Side-chain swaps in a nanobody against a HEAT repeat protein

The surface covered by this nanobody was mostly helical, with hydrophobic and small polar side chains interspersed among charged ones. It belongs to a HEAT repeat-containing protein from Achromobacter sp. MFA1 R4, and the sequence shown may be a single domain of that protein.

Target: MANLYTKSEIERLLGSTDRSVVADALLNLCFNSDDPEWILDKCIQAIKDGGDDEIKGLAITCIGHVARMHKRIDRNRVMPILDRELDNPVLSGRAQDALDDIDQFVE

Starting nanobody: EVQLVESGGGLVQAGGSLRLSCVASGITDGLIVVAWYRQPPGNERDWVATIFEDFILYADSVKGRFTVSRDNAKNTLYLQMNSLEPEDTATYYCWDYGTAIWGQGTLVTVSS

In silico complex, binder last:
Amino acid sequence: MANLYTKSEIERLLGSTDRSVVADALLNLCFNSDDPEWILDKCIQAIKDGGDDEIKGLAITCIGHVARMHKRIDRNRVMPILDRELDNPVLSGRAQDALDDIDQFVE
Amino acid sequence: EVQLVESGGGLVQAGGSLRLSCVASGITDGLIVVAWYRQPPGNERDWVATIFEDFILYADSVKGRFTVSRDNAKNTLYLQMNSLEPEDTATYYCWDYGTAIWGQGTLVTVSS
């Protein structure tokens, strides 16, 4: 139950049909990896593979965390994803917060 | 050094309520990502709820009965537990994802 996973284990857990397992995996990759490009890849995949607004919301919030902590993010990959979610009334606030983080913290 | 201390556990009758606290010390950026877990007697720890900034997720077994909240000024996470059932009997722990630190736990016993 102490939840330190390898990248391979995280990628397996992200494929789970159990939302709590996917959420735990996202939180672990976001906080326990020093590889911001890999974190971003997984967050984008979670948003694109979608289906569950809670999981998408978590992944969007993780993108904001990457911007704040790592100061670098590939805007070409992220902006279309976040802009699309501005049209989702459930996720628009989270998408705007992540966009604000990118504006404030990313060089 | 990071420490997490849970409190608020006790004995309560089924249908009752309790509020648990998790106080963090040694965290320079405040509580960022914390989860509540519980360990029923003789069983493994089960996830209960997670809070990440303003994002909150609940296990299906507690949705609608348990509420997580946070006081960033006090570095304290709360778990409000309502409509308690005997199956909620467990030692409740908080867990910080950033430091991978567990609290010592607080025992909740729900009697029928």

Numbering runs sequentially along each chain and follows no antibody scheme. All structures and changes in binding came from computation, and none was measured.

At the start, the binder's CDR2 lay across target L27, F31, L58 and their neighbors, while CDR1 touched F31 and CDR3 reached D24 and N28. Each variant was built on the best design so far, called the current lead, and compared with it.

Variant 1. F52N+F55Q gave a large predicted loss. These CDR2 phenylalanines had shared target L58, with F52 also covering L27, F31, T61 and C62. No reliable binding pose emerged, plausibly because polar amides are poor substitutes for rings on a hydrophobic patch. The starting design remained the current lead.

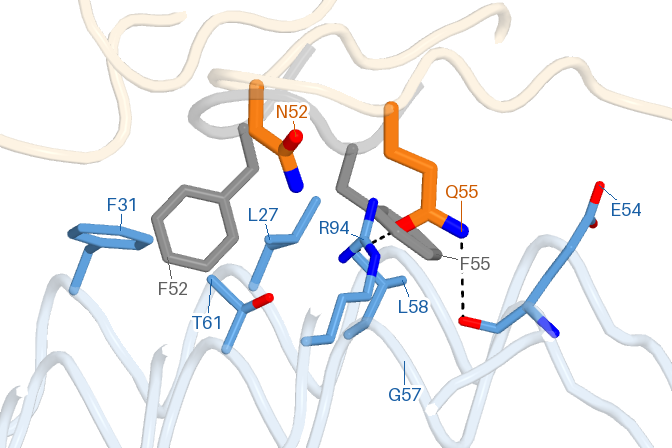
F52N+F55Q near target L27, F31, L58 and R94, with old side chains gray, new ones orange and target residues blue. Here and below, any dashes link polar atoms that lie close in one sampled model; some don't hold up in repeat predictions, and the text doesn't count them.

Variant 2. E53D produced a large predicted gain and became the current lead. In CDR2, the glutamate had formed a salt bridge with target R68, whereas the shorter aspartate made no lasting contact. Elsewhere, binder framework residue Y37 gained contacts with target L4 and N28, and binder W47 with L27. These may have helped, but the contacts at position 53 did not explain the result.

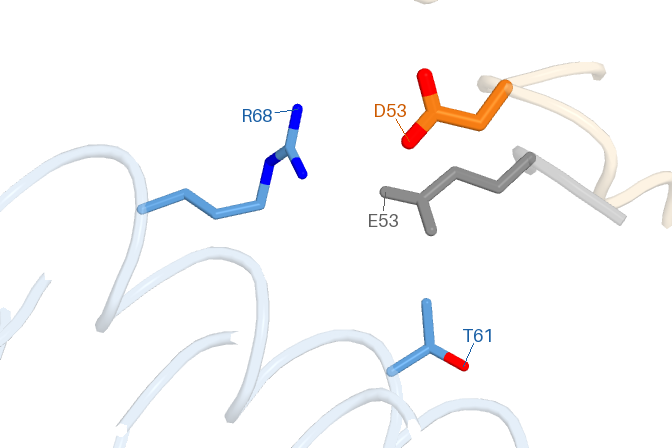
E53D beside target T61 and R68.

Variant 3. V33A+D53E brought a predicted gain, and both swaps were carried forward. In CDR1, alanine touched target F31 as valine had, while the restored glutamate regained R68 and lay against T61. The pose moved, bringing binder I32 onto target F31, binder F55 onto A23 and binder L57 onto R19. The smaller alanine may have allowed this seating, though it was never tested alone.

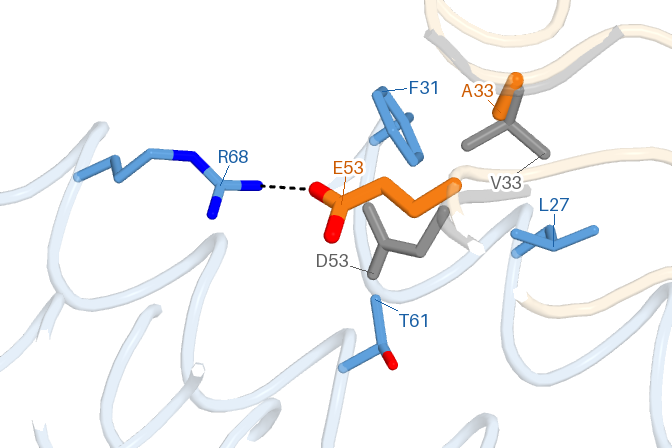
V33A+D53E near target L27, F31, T61 and R68, with the old binder overlaid on the new pose.

Variant 4. I56F+Y97R led to a large predicted loss and was discarded. Binder position 56 only grazed target E54, before and after. In CDR3, Y97 had hydrogen-bonded to target D24 and rested on L27, N28 and F31. Arginine reached the same residues and made a salt bridge with D24, but the pose shifted and binder I32 left F31. A new charge pair was evidently no guarantee of a better fit.

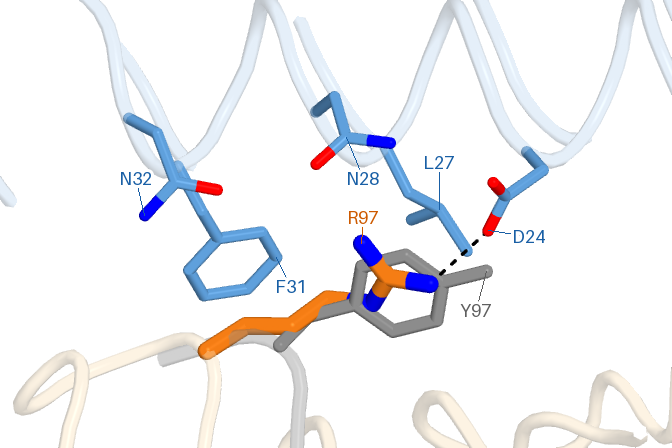
Y97R among target D24, L27, N28 and F31.

Variant 5. With A33M+Y97Q, the predicted loss was large, and the current lead stood. Both original residues had touched target F31, and the variant could not be placed with confidence. Methionine may have crowded that spot, or glutamine may have lacked the tyrosine's flat packing face.

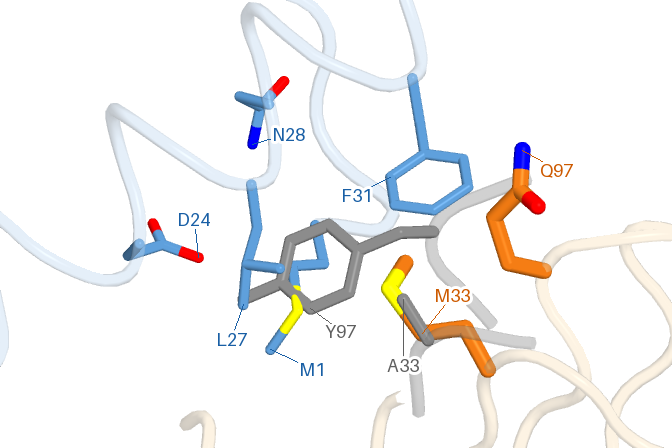
A33M+Y97Q near target D24, L27, N28 and F31.

Variant 6. D54K+A100Q yielded a predicted gain and became the current lead. Binder D54 had made a backbone hydrogen bond to target R94 but sat near another acid, target D97. Lysine turned that repulsion into a salt bridge and lay along R94. In CDR3, glutamine reached target L4 and hydrogen-bonded to N32, where alanine had made no stable contact. Either swap, or both, could have been responsible.

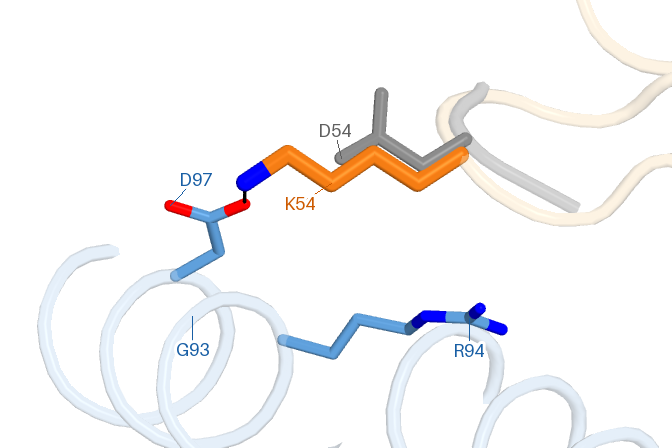
D54K beside target G93, R94 and D97.

Variant 7. E53D+Y97W was set aside after a large predicted loss. Tryptophan still covered target L27, N28 and F31 but lacked the tyrosine's hydrogen bond to D24, and aspartate scarcely reached T61. Since E53D had been favorable in variant 2, suspicion fell on the tryptophan, although the surrounding design had changed too.

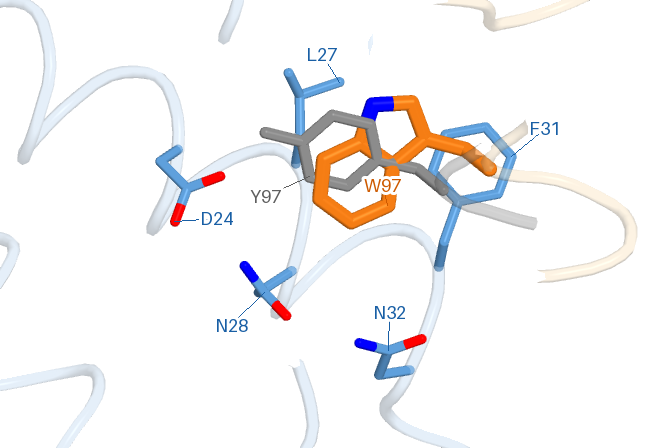
Y97W against target D24, L27, N28 and F31.

Variant 8. I56H+W95I also showed a large predicted loss and was dropped. Neither binder position had much contact with the target, before or after, so direct contacts offered little explanation. The pose changed and binder I32 left target F31, perhaps because these residues helped shape CDR2 and CDR3.

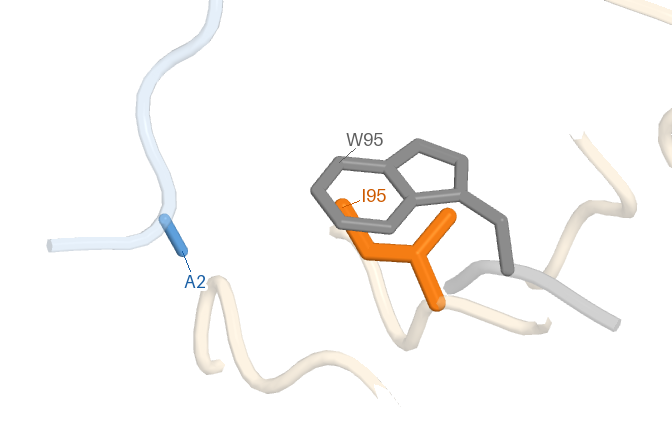
W95I with target A2.

Variant 9. For F52Y+F55Q the outcome was a large predicted loss, leaving the current lead in place. The binder moved, and its new tyrosine hydrogen-bonded to target R68 while the glutamine bonded to T61 and R94. However, the pair gave up A23, L27, L58 and C62, among others. The polar contacts apparently did not repay the lost hydrophobic packing.

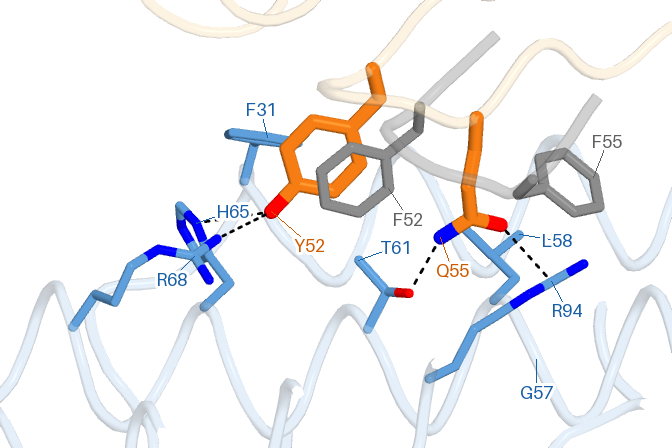
F52Y+F55Q near target F31, T61, R68 and R94.

Variant 10. F52S, on its own, caused a predicted loss and was not kept. Phenylalanine had spanned target L27, F31, L58, T61, C62 and H65. The small, polar serine held none of them and the pose shifted, suggesting that the ring anchored CDR2.

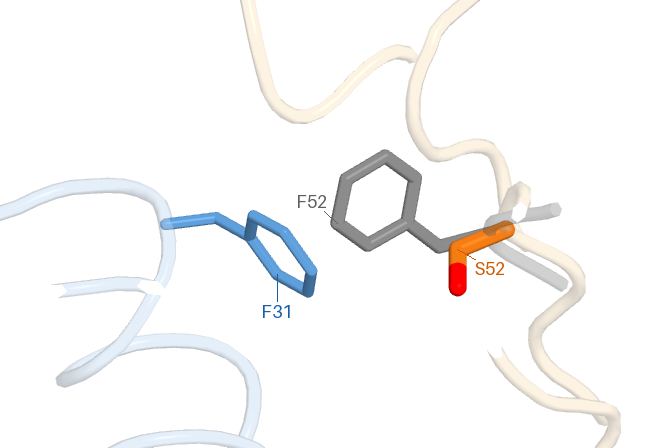
F52S near target F31, with the old binder overlaid on the new pose.

Variant 11. I32S+Y97V came out as a large predicted loss and was rejected. The two original side chains had contacted target F31 from CDR1 and CDR3. No dependable pose was found once both were shortened, possibly because too little remained to cover that ring.

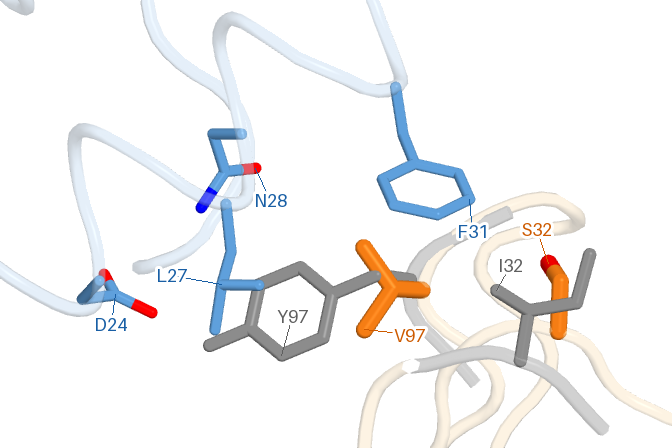
I32S+Y97V near target D24, L27, N28 and F31.

Variant 12. F52V resulted in a large predicted loss, and phenylalanine stayed. In an altered pose, valine retained only target F31. Hydrophobic character alone seemed insufficient without the ring's reach, though the contacts did not explain why valine fared worse than serine.

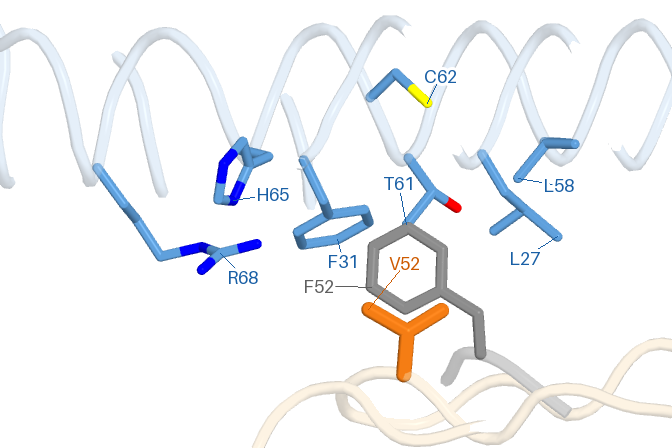
F52V among target L27, F31, L58, T61 and H65.

Variant 13. E53D+K54D gave a large predicted loss and went no further. Binder D53 formed a salt bridge with target R68, but binder D54 gave up the lysine's bridge to target D97 and only brushed R94. Together with variant 6, this suggested a preference for positive charge at position 54, without isolating it.

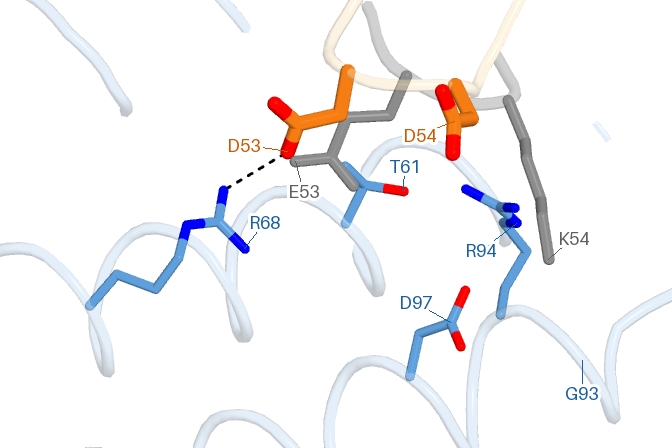
E53D+K54D near target T61, R68, R94 and D97.

Variant 14. L57Q+Y97N left the current lead unchanged, with a large predicted loss. Binder L57 in CDR2 had rested on target R19 and S20, and binder Y97 on L27, N28 and F31. With amides at both sites the model found no convincing pose, perhaps for lack of nonpolar packing.

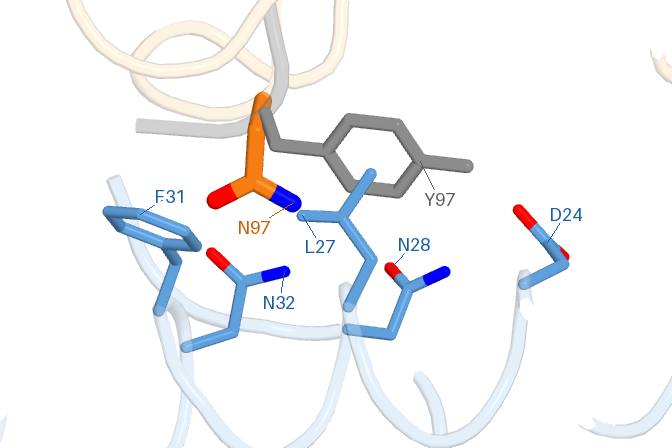
Y97N near target D24, L27, N28 and F31.

Variant 15. I32M+Q100N made no appreciable predicted difference and was not adopted. Methionine kept target F31 and added H65. Asparagine kept the hydrogen bond to target N32 but no longer reached L4. Both positions may tolerate similar side chains, or the two effects may have canceled.

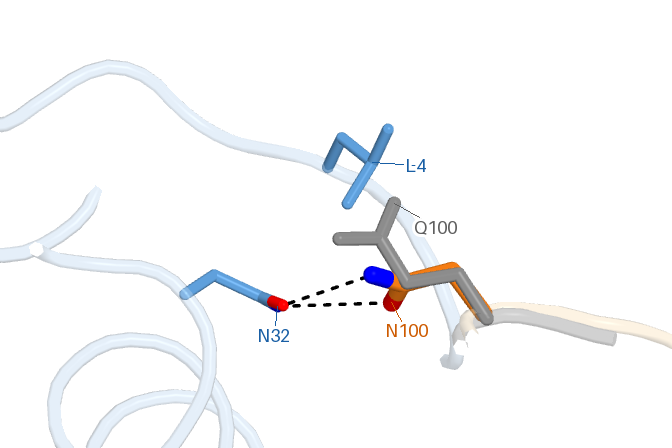
Q100N beside target L4 and N32.

Variant 16. F52W+E53N registered a predicted loss and was passed over. Tryptophan covered most of the phenylalanine's patch, exchanging target C62 for C30, while asparagine lost the glutamate's contact with T61. The pose shifted, possibly to make room for the bulkier ring, but the swaps were not tested separately.

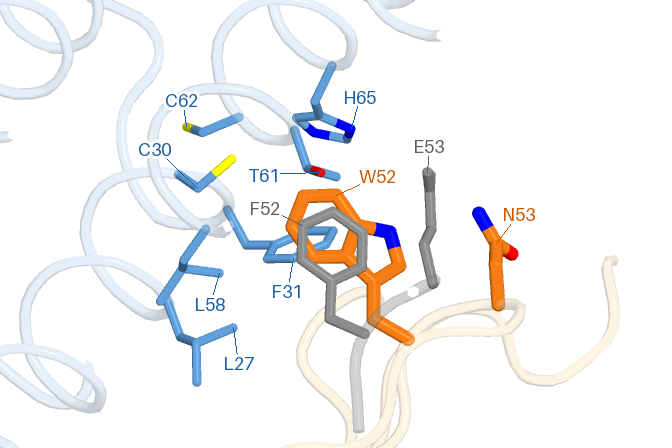
F52W+E53N near target L27, C30, F31, L58 and T61.

Variant 17. F55L alone brought a predicted loss, so the current lead held. Leucine stayed on target L58 but traded A23 and E54 for T61 and R94. The binder moved, and its F52 lost target C62. The broad ring at position 55 seemed to support the seating of the whole loop.

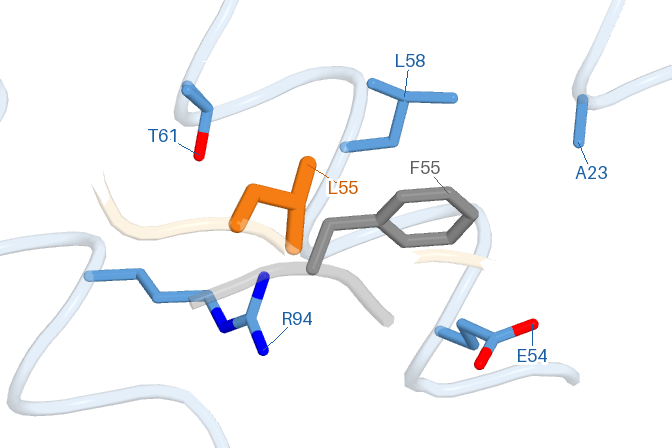
F55L among target A23, E54, L58, T61 and R94.

Variant 18. Y97L+G98D carried a large predicted loss and was abandoned. In a shifted pose, leucine kept target L27 and F31 but lost N28 and the hydrogen bond to D24. Binder position 98 remained marginal to the interface, although replacing glycine may have constrained CDR3.

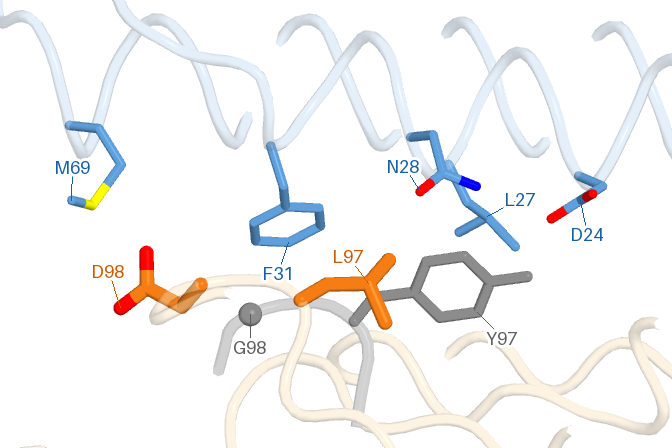
Y97L+G98D near target D24, L27, N28 and F31.

Variant 19. I32Y+L57F returned a large predicted loss and was not retained. Tyrosine kept target F31 and hydrogen-bonded to H65, while phenylalanine left R19 and S20 for L58. The added bulk may have displaced the binder, whose E53 lost target T61 and whose F55 lost A23.

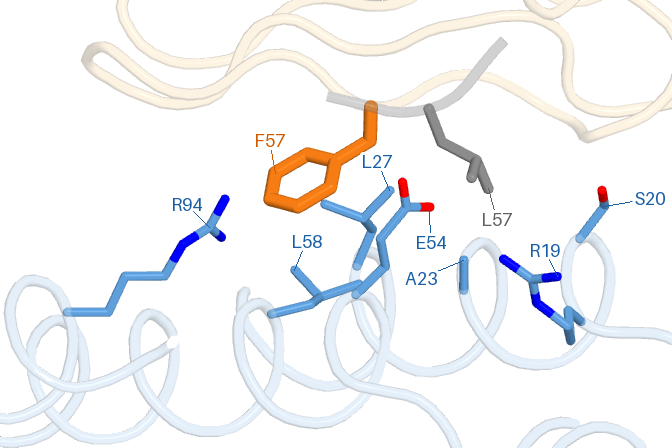
L57F near target R19, S20, A23 and L58.

The best design overall was variant 6, which differed from the start by V33A+D54K+A100Q. It showed a large predicted gain over the starting nanobody, and its interface was modelled with confidence.

Final nanobody: EVQLVESGGGLVQAGGSLRLSCVASGITDGLIAVAWYRQPPGNERDWVATIFEKFILYADSVKGRFTVSRDNAKNTLYLQMNSLEPEDTATYYCWDYGTQIWGQGTLVTVSS

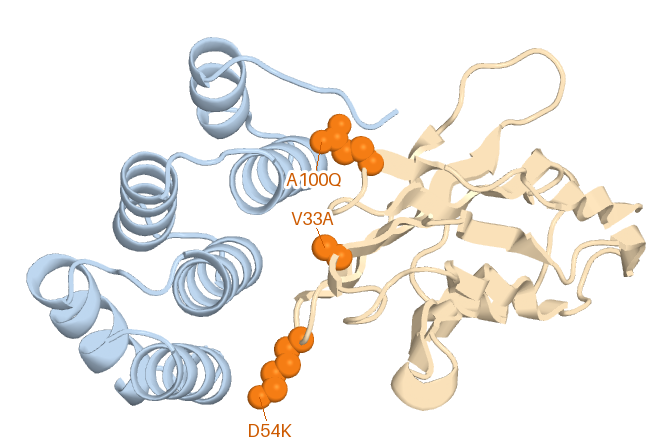
The final complex, with the target pale blue, the binder pale orange and side chains differing from the start as orange spheres.

The predictions favored a binder that covered the target's hydrophobic patch around L27, F31 and L58 with well-fitted rings. Phenylalanine at binder positions 52 and 55 had the clearest support, since single swaps at either brought predicted losses. Tyrosine at 97 combined packing with a hydrogen bond to target D24, and every variant replacing it fared much worse, though each carried a second swap.

Around that core, the evidence came mainly from paired swaps. The predictions favored isoleucine or methionine at binder position 32 and alanine at 33 against target F31, leucine at 57 against R19 and S20, lysine at 54 facing target D97, and an amide at 100 facing N32. The choice of acid at position 53 depended on context.

The changes to avoid, on these predictions, were shrinking or enlarging the core rings, trading their packing for polar contacts, and returning an acid to position 54. Binder I56 and W95 also seemed best left alone, despite making little direct contact with the target.